# A nanobody against an ADF-H domain protein from Chara braunii

The target, an ADF-H domain-containing protein from Chara braunii: MAMLASAYTVEKECKLRFLELQRHKEYPYITYKIDRRAKTVIVDKCGRLGEGYDDLIAALPENEPRYAVFDYDYTTPDNCEKSKIIFIFWSPDKTGVRTKMVYALSRNQVREELDGVQIELQATEVSELDLEIIKAKAR

The starting nanobody: DVQLVESGGGVVQPGGSLRLSCVASGYISSFPYMGWYRQAPGKEREKVAHIYKNGNTRYADSAKGRFTISRDESKNTVYLQMNSLRPEDTAAYYCRALEFGSSGSYWGQGTLVTVSS

Computed backbone of the complex, before any changes:
């Protein structure tokens, strides 16, 4: 069977909220989900100032994928403050195959809308999102 | 509601050992993440170690080589075996658990560890 596979459209709010995170640090993270009925990628949650990486992890559902961006702030060994934007594709094992496929097919379209992502992670379970993995990739 | 109850704290001499336990009530099966934190008098709370449901562990530099975190999935319990204890390990030790889809994490009330001669 040939499936007509195409990426879902990305709702304009997704890029708007990303720019607010990227340019103004309005949110520490944003999660995105697919609206299967509308066949679009939409904003799921914008984190509040004061929330951190553990709050992003807590916001992920156990049985449904998400895309996410995280504004990772860190200090280098020579005391320079830096940040990097991390893109996360959360695709948990408890997700049905069709749902995983829809998210996988739309991943590149979402990433192209979120210009300025510097590090990308994919995870099927929470230990693959450990902050030490991010630290290692950020150097 | 989930409640975390720590036990196993006490007074021990330098070089001694203690084993902390944390039992999660209200959920039998799992948290994807459980960990131990500590807060010494006048200091900020700091992570000591954490363990994922799949058994993967991480340790703070101050704990590496001396402390071992483990969990018993059947009892919803996490342990911290503390060896070669030093006076700077004196602190209140807190258990933490993370639950999917929540707006936060759960914390225990703490158990006091005092290392002194």

The site combined acidic target residues (Asp54, Asp55, Glu62, Glu125, Asp130, Glu132) with polar Ser127 and a nonpolar patch of Ile57, Ala58, Leu60, Trp90 and Val126. All structures and binding effects here were computed, and however plausible, none was measured.

Numbering runs sequentially along each chain, without an antibody scheme. Swapped residues always belong to the binder, and the residues they touch to the target. Each trial was compared with the current lead, initially the starting nanobody.

## Trial 1

Asn56 to Gln, Phe100 to Trp, Ser102 to Asp and Ser103 to Glu were tried together. Asn56 had hydrogen-bonded to Ser127, and Phe100 had rested against Glu62, Trp90 and Val126. Ser102 had bonded to Ala58 backbone to backbone, while Ser103 grazed Asp55.

The predicted call was worse, and the swaps were dropped. No reliable pose emerged. The new carboxylates may have been repelled by the acidic site, or tryptophan may have been too large.

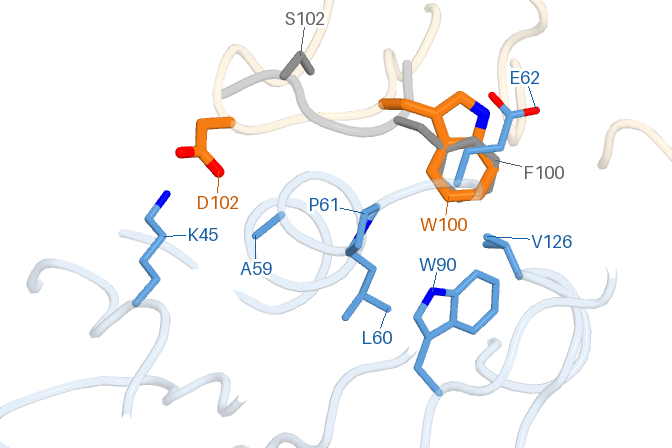
Phe100 to Trp and Ser102 to Asp, with old side chains gray, new ones orange, and target residues including Glu62, Trp90 and Val126 blue. In every panel, a dashed line is a polar contact in that particular model; the text goes by what most predictions agree on, which may be fewer bonds.

## Trial 2

The swaps were Pro32 to Ala, Asn56 to Lys, Tyr59 to Phe and Phe100 to Leu. Pro32 had leaned on Val126, and Tyr59 had lacked a steady partner. Asn56 had met Ser127, and Phe100 the nonpolar patch.

With these engineered in, the target was predicted to find the binder a tighter partner, and all four entered the current lead. Ala32 kept Val126, Leu100 added Ile57, Lys56 formed a salt bridge with Glu125, and Phe59 brushed Glu132. The binder's Tyr33 and Tyr37 gained hydrogen bonds to target Asp54, and its Lys47 replaced Arg58 in pairing with Asp130. Leucine's flexible, nonpolar side chain may have fitted the patch better, though no swap was isolated.

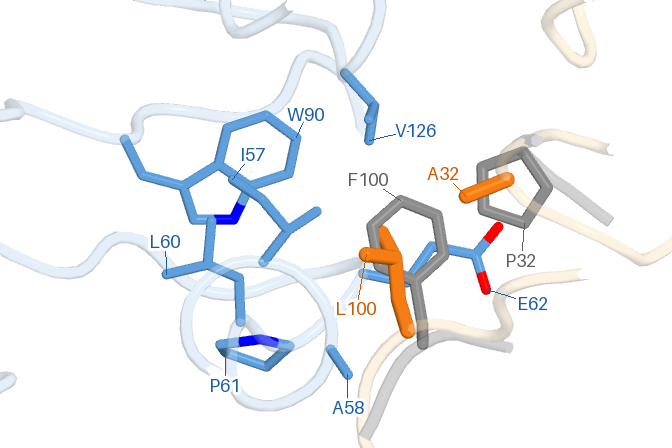
Phe100 to Leu and Pro32 to Ala beside target Ile57, Trp90 and Val126.

## Trial 3

Lys53 to Tyr, Arg58 to Asn and Arg96 to Phe replaced three basic residues. Lys53 had formed a salt bridge with Glu62 and Arg96 with Asp54, while Arg58 lay against Asp130 and Ile133.

With these swaps, the binder gripped the target worse in the prediction, so none was kept. Tyr53 had no steady contact, Phe96 merely rested on Asp54, and Asn58 on Asp130 and Glu132. Losing two salt bridges was the likely cost.

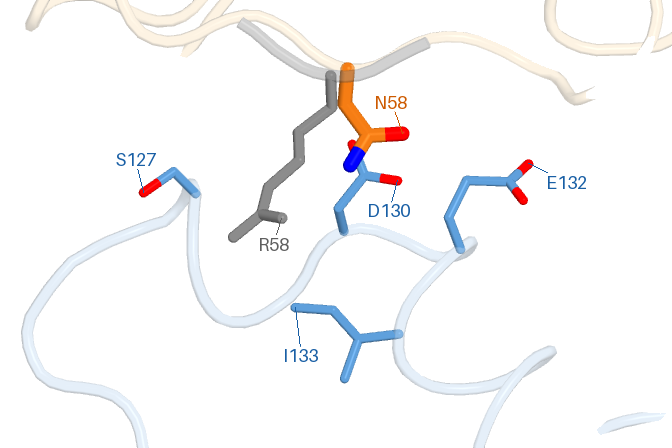
Arg58 to Asn near target Asp130, Glu132 and Ile133.

## Trial 4

His50 to Arg was paired with Leu98 to Tyr. His50 had hydrogen-bonded to Asp130, and Leu98 had nestled against Asp54, Ile57 and Ala58.

Following these swaps, modelled binding was far weaker, and both were discarded. The complex could not be placed with confidence. Either larger side chain might have crowded the interface.

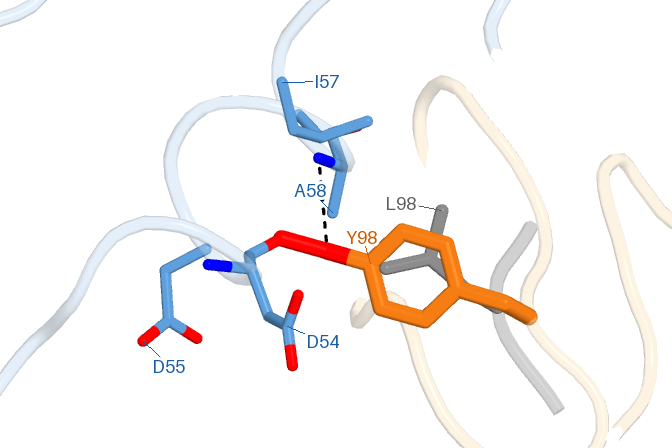
Leu98 to Tyr beside target Asp54, Ile57 and Ala58.

## Trial 5

Lys56 to Thr accompanied Ser102 to Thr. Lys56 had paired with Glu125 and touched Ser127, while Ser102 bonded to Ala58 through its backbone.

The pair was predicted to be about neutral for binding, and the current lead stayed. Thr102 kept the backbone bond, and Thr56 still touched Ser127. The salt bridge vanished, but the binder's Asn54 gained a hydrogen bond to Ser127, perhaps compensating.

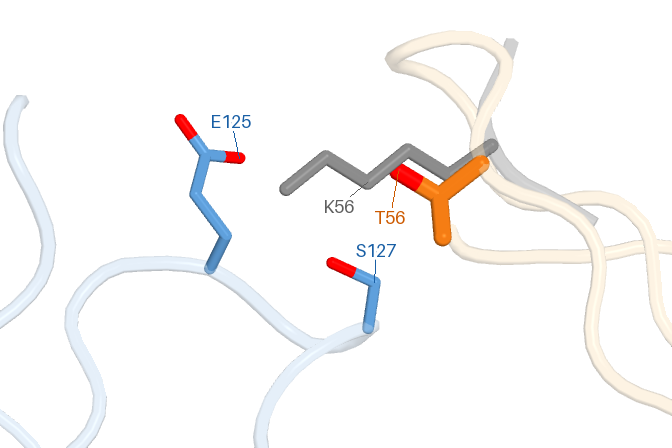
Lys56 to Thr near target Glu125 and Ser127.

## Trial 6

This trial combined Tyr52 to His, Lys53 to Phe and Leu98 to Ala. Tyr52 had covered Val126, Ser127 and Asp130, hydrogen-bonding to the last. Lys53 had paired with Glu62, and Leu98 had lain along the helix bearing Ile57.

The computed call was far worse, and nothing carried forward. With no dependable pose, the cause was uncertain, but the swaps plausibly sacrificed packing surface and a charge pair at once.

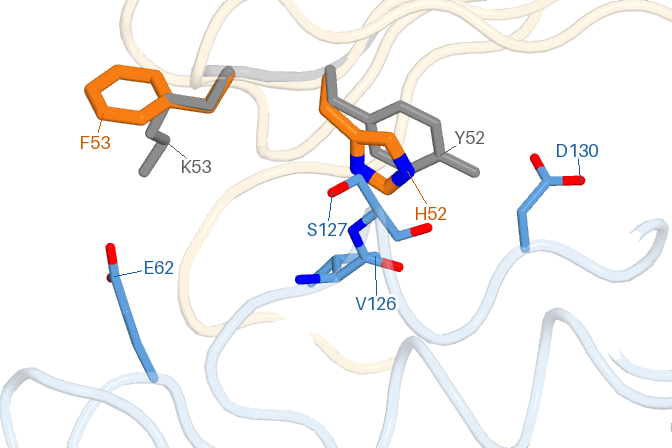
Tyr52 to His and Lys53 to Phe, overlaid on the earlier design's pose, near target Glu62, Val126 and Asp130.

## Trial 7

The swaps were Tyr33 to Glu, Arg96 to Leu, Leu98 to Phe and Gly101 to Asn. The first three old residues had all contacted Asp54, by hydrogen bond, salt bridge and packing respectively. Gly101 had bonded to the backbones of Ala58 and Leu60.

The target was expected to find this binder a far looser partner, and it was set aside. No convincing arrangement appeared. Bringing an acid toward Asp54 while removing its basic partner probably hurt.

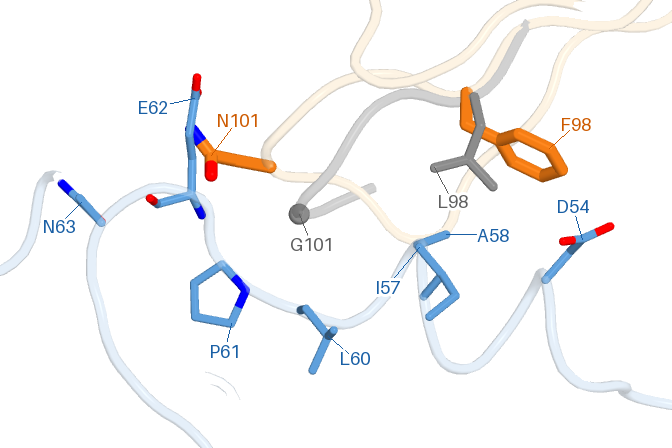
Leu98 to Phe and Gly101 to Asn, overlaid on the earlier design's pose, near target Asp54, Ala58 and Leu60.

## Trial 8

Asn54 to Ser came with Arg58 to Gly, Leu98 to Ser and Ser102 to Met. Asn54 had hydrogen-bonded to Glu125, Arg58 had touched Asp130 and Ile133, and Leu98 and Ser102 had both met Ala58.

With these swaps, the predicted grip was far worse, and the current lead stood. The pose was unresolved. Shortening three contacting side chains may have left too little surface to hold the target.

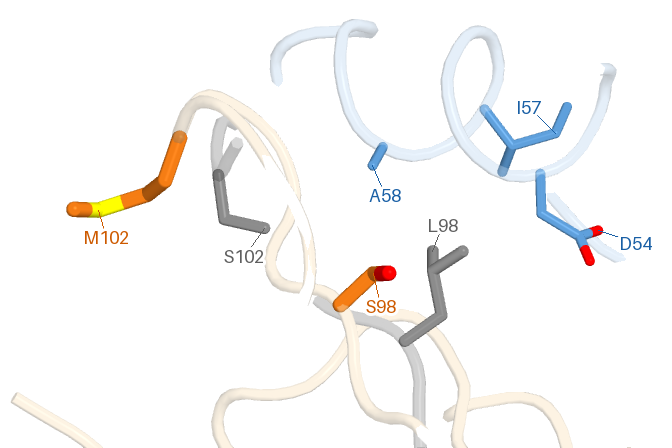
Leu98 to Ser and Ser102 to Met near target Asp54, Ile57 and Ala58.

## Trial 9

Leu98 to Ile was joined by Glu99 to Arg. Leu98 had contacted Asp54, Ile57 and Ala58, whereas Glu99 only skimmed Ala58.

Following these swaps, the binder was predicted to bind more strongly, and both joined the current lead. Ile98 kept Asp54 and Ala58, and Arg99 remained peripheral. The binder's Tyr33 now settled against Asp54, Ile57 and Val126, although its Lys56 lost Glu125. Isoleucine's different branching may have accommodated Tyr33, and the charge reversal may have suited the acidic surface.

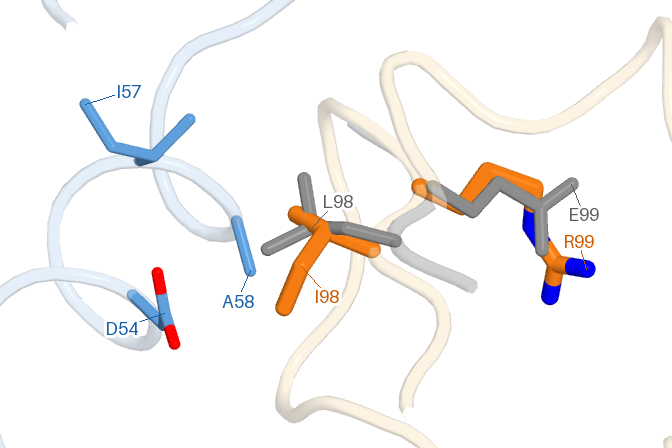
Leu98 to Ile and Glu99 to Arg beside target Asp54, Ile57 and Ala58.

## Trial 10

The swaps were Ala32 to Gly, Arg58 to Ile and Leu100 to Arg. Ala32 had touched Val126 and Arg58 Asp130, while Leu100 sat among Ile57, Leu60, Glu62, Trp90 and Val126.

The set was computed to be highly unfavorable for binding and was dropped. It yielded no trustworthy pose. Burying arginine's charge in the nonpolar patch was a likely penalty, even with Glu62 nearby.

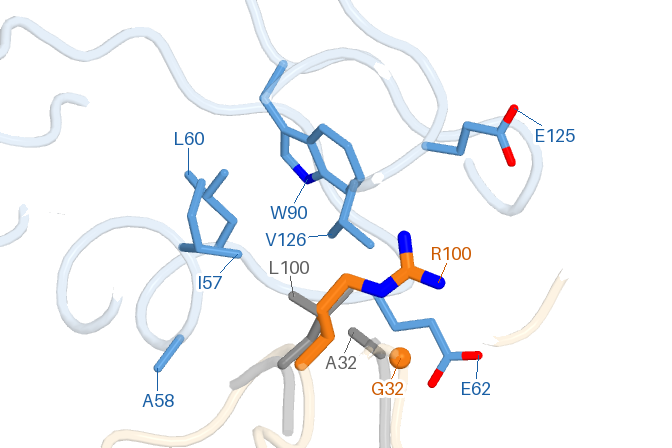
Leu100 to Arg and Ala32 to Gly near target Ile57, Trp90 and Val126.

## Trial 11

Phe31 to Leu, Tyr52 to Ile, Arg99 to Gln and Leu100 to Tyr came together. Phe31 and Arg99 had made little or no contact. Tyr52 had spanned Val126, Ser127 and Asp130, and Leu100 had filled the nonpolar patch.

The predicted call was far worse, leaving the current lead unchanged. The binder's position was uncertain. Losing the ring at 52, or adding a bulky, polar-tipped one at 100, could have spoiled the fit.

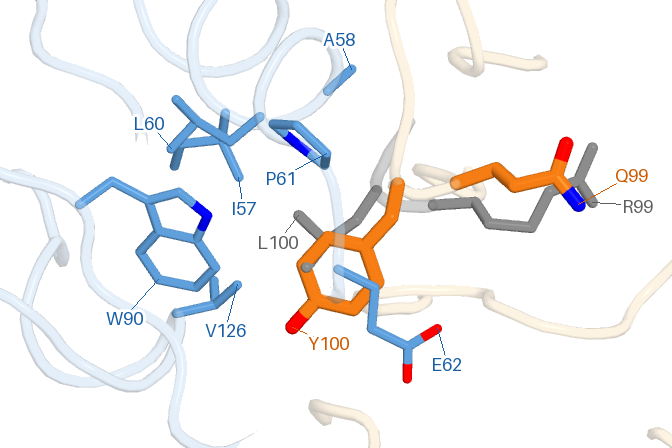
Leu100 to Tyr and Arg99 to Gln near target Ala58, Trp90 and Val126.

## Trial 12

This trial made Tyr52 to Phe, Asn54 to Ser, Arg96 to Glu and Ser103 to Ala. Tyr52 had hydrogen-bonded to Asp130, and Asn54 to Glu125 and Ser127. Arg96 had bridged Asp54 and Asp55, while Ser103 grazed Lys45.

With these engineered in, the target was predicted to find a far looser partner, and none was retained. Phe52 lost Asp130, Ser54 scarcely reached Glu125, and the binder's Tyr33 left Ile57 and Val126. Glu96 sat close to target Asp54, so repulsion in place of two salt bridges was the likeliest cause.

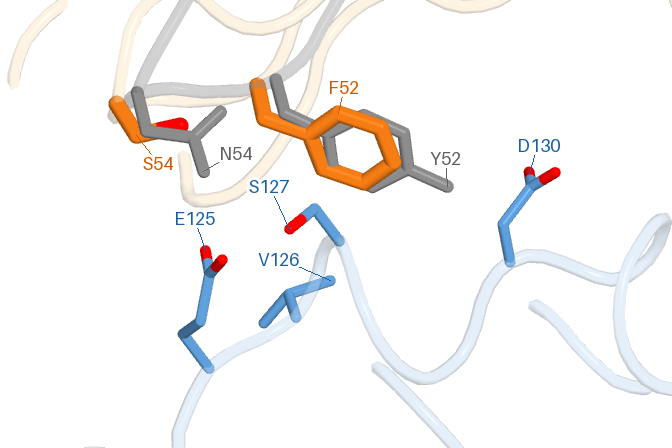
Tyr52 to Phe and Asn54 to Ser near target Glu125, Ser127 and Asp130.

## Trial 13

The swaps were Tyr52 to Phe, Arg58 to Ser and Gly104 to Arg. Tyr52 had hydrogen-bonded to Asp130, Arg58 had rested against it, and Gly104 had brushed Ala58.

With these swaps, the binder gripped the target better in the model, and all three passed into the current lead. Phe52 preserved the ring's packing, while Ser58 supplied a hydrogen bond to Asp130. Arg104 made little contact. The binder's Lys47 gained a salt bridge with Glu132, and its Ser103 a backbone bond with target Ala58. Serine apparently took over the job of tyrosine's hydroxyl.

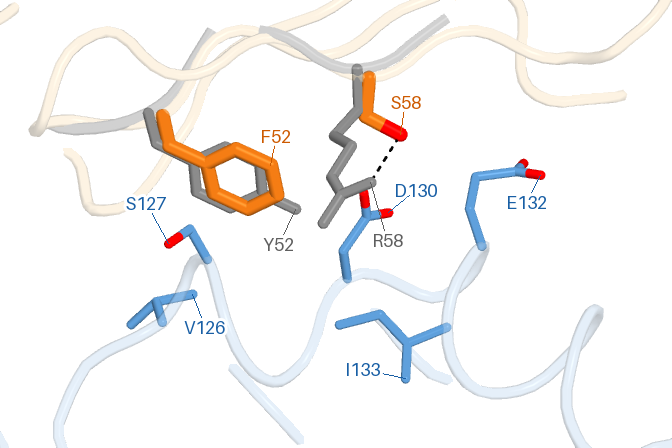
Tyr52 to Phe and Arg58 to Ser beside target Val126, Asp130 and Glu132.

## Trial 14

Tyr33 to Met was paired with Leu100 to Ile. Tyr33 had hydrogen-bonded to Asp54 and lain against Ile57 and Val126. Leu100 had touched Ile57, Glu62, Trp90 and Val126.

Following these swaps, predicted binding was far weaker, and both were rejected. Met33 only grazed Asp54 and Ile57, and Ile100 lost Trp90. Methionine offered neither ring nor hydroxyl, and isoleucine's earlier branch may have limited its reach.

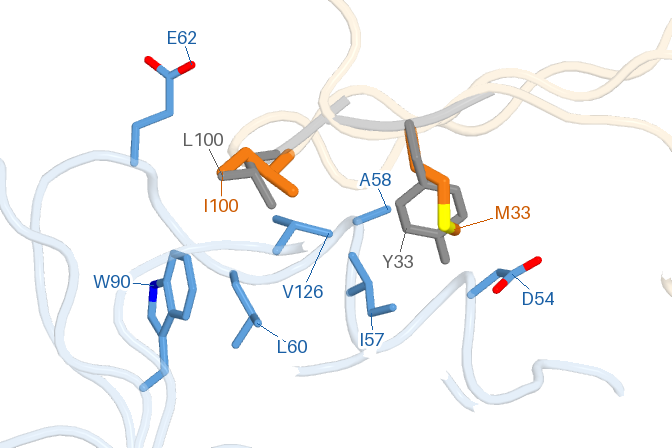
Leu100 to Ile and Tyr33 to Met near target Asp54, Ile57 and Trp90.

## Trial 15

The swaps were Leu100 to Val, Gly101 to Tyr and Ser105 to His. Leu100 had occupied the nonpolar patch, Gly101 had bonded to the backbones of Ala58 and Leu60, and Ser105 had skimmed Asp55.

The combination was predicted to be strongly unfavorable for binding and was not kept. Val100 retained only Ile57, and Tyr101 traded the backbone bonds for contact with Glu62. His105 hydrogen-bonded to Asp55, but the binder's Arg96 lost its bridge there. Valine was probably too short, and tyrosine may have displaced the loop.

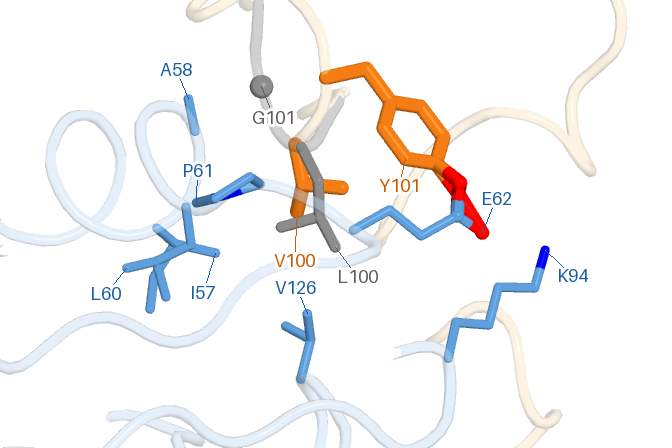
Leu100 to Val and Gly101 to Tyr near target Ile57, Leu60 and Glu62.

## Trial 16

Phe52 to Tyr, Ser58 to Arg and Ile98 to Leu restored three starting residues. Phe52 and Ser58 had shared Asp130, and Ile98 had contacted Asp54, Ile57 and Ala58.

The modelled call was far worse, so the current lead remained. Tyr52 regained its hydrogen bond, Arg58 merely touched Asp130, and Leu98 matched isoleucine's contacts. The binder's Tyr33, however, lost its packing against Asp54, Ile57 and Val126. This again suggested that Ile98 helped seat Tyr33, though the contacts hardly explained so large a drop.

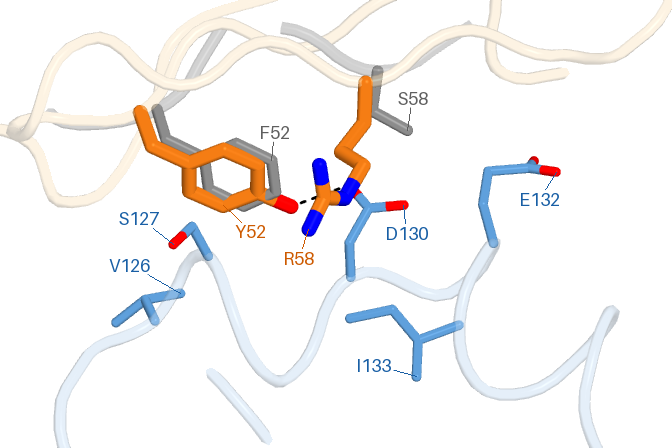
Phe52 to Tyr and Ser58 to Arg beside target Val126, Ser127 and Asp130.

## Trial 17

Ser58 to Arg came with Leu100 to Gly and Arg104 to Gly. Ser58 had hydrogen-bonded to Asp130, Leu100 had filled the nonpolar patch, and Arg104 had just reached Ala58.

The target was expected to find this variant a far looser partner, and it was discarded. Arg58 formed a salt bridge with Asp130, but the binder's Lys47 abandoned Asp130 and Glu132 for target Asp54, and its Asn54 lost Glu125. Gly100 made only glancing contacts, and emptying the patch probably cost most.

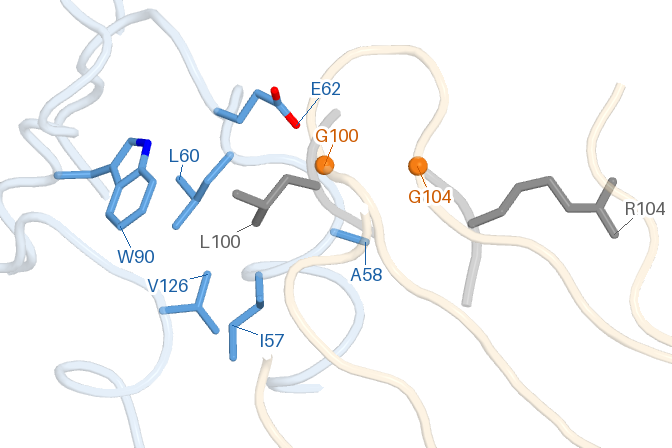
Leu100 to Gly and Arg104 to Gly near target Ile57, Trp90 and Val126.

## The resulting design

The best design came from trial 13: DVQLVESGGGVVQPGGSLRLSCVASGYISSFAYMGWYRQAPGKEREKVAHIFKNGKTSFADSAKGRFTISRDESKNTVYLQMNSLRPEDTAAYYCRAIRLGSSRSYWGQGTLVTVSS

It carried Ala32, Phe52, Lys56, Ser58, Phe59, Ile98, Arg99, Leu100 and Arg104. It was predicted to bind far better than the starting nanobody, with a confidently modelled interface, although its Asp61 lay near the like-charged target Glu132.

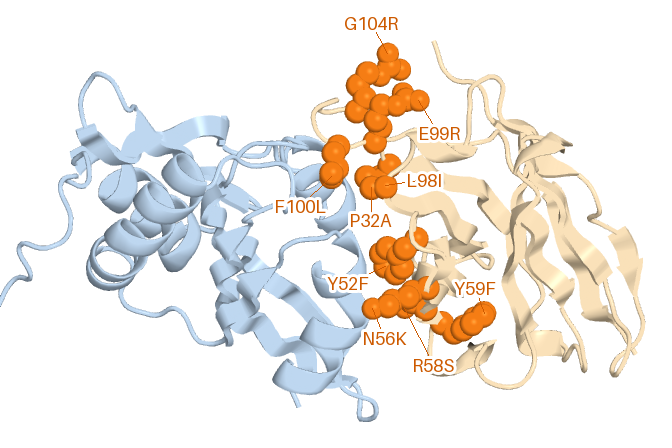
The final complex, with the target pale blue, the binder pale orange and side chains differing from the start as orange spheres.

## What this target wants

Because swaps always came in groups, preferences at single positions remain inferences. The predictions favored a close nonpolar fit from the binder: Leu100 against target Ile57, Trp90 and Val126, Ile98 on the neighboring helix, and aromatic rings at 33 and 52 against target Val126. They also favored keeping binder Gly101, whose backbone, with those of 102 and 103, gripped the target around Ala58.

Around this core, they favored partners for the target's acids. Binder Arg96 served Asp54 and Asp55, Lys53 served Glu62, and Lys47 served Asp130 and Glu132. Binder Tyr33 and Tyr37 donated hydrogen bonds to Asp54, Asn54 to Glu125, and Ser58 to Asp130.

The predictions disfavored variants that added acids near the site, replaced Lys53, Arg96 or Gly101, strayed from leucine's size and shape at 100, or put anything small or aromatic at 98.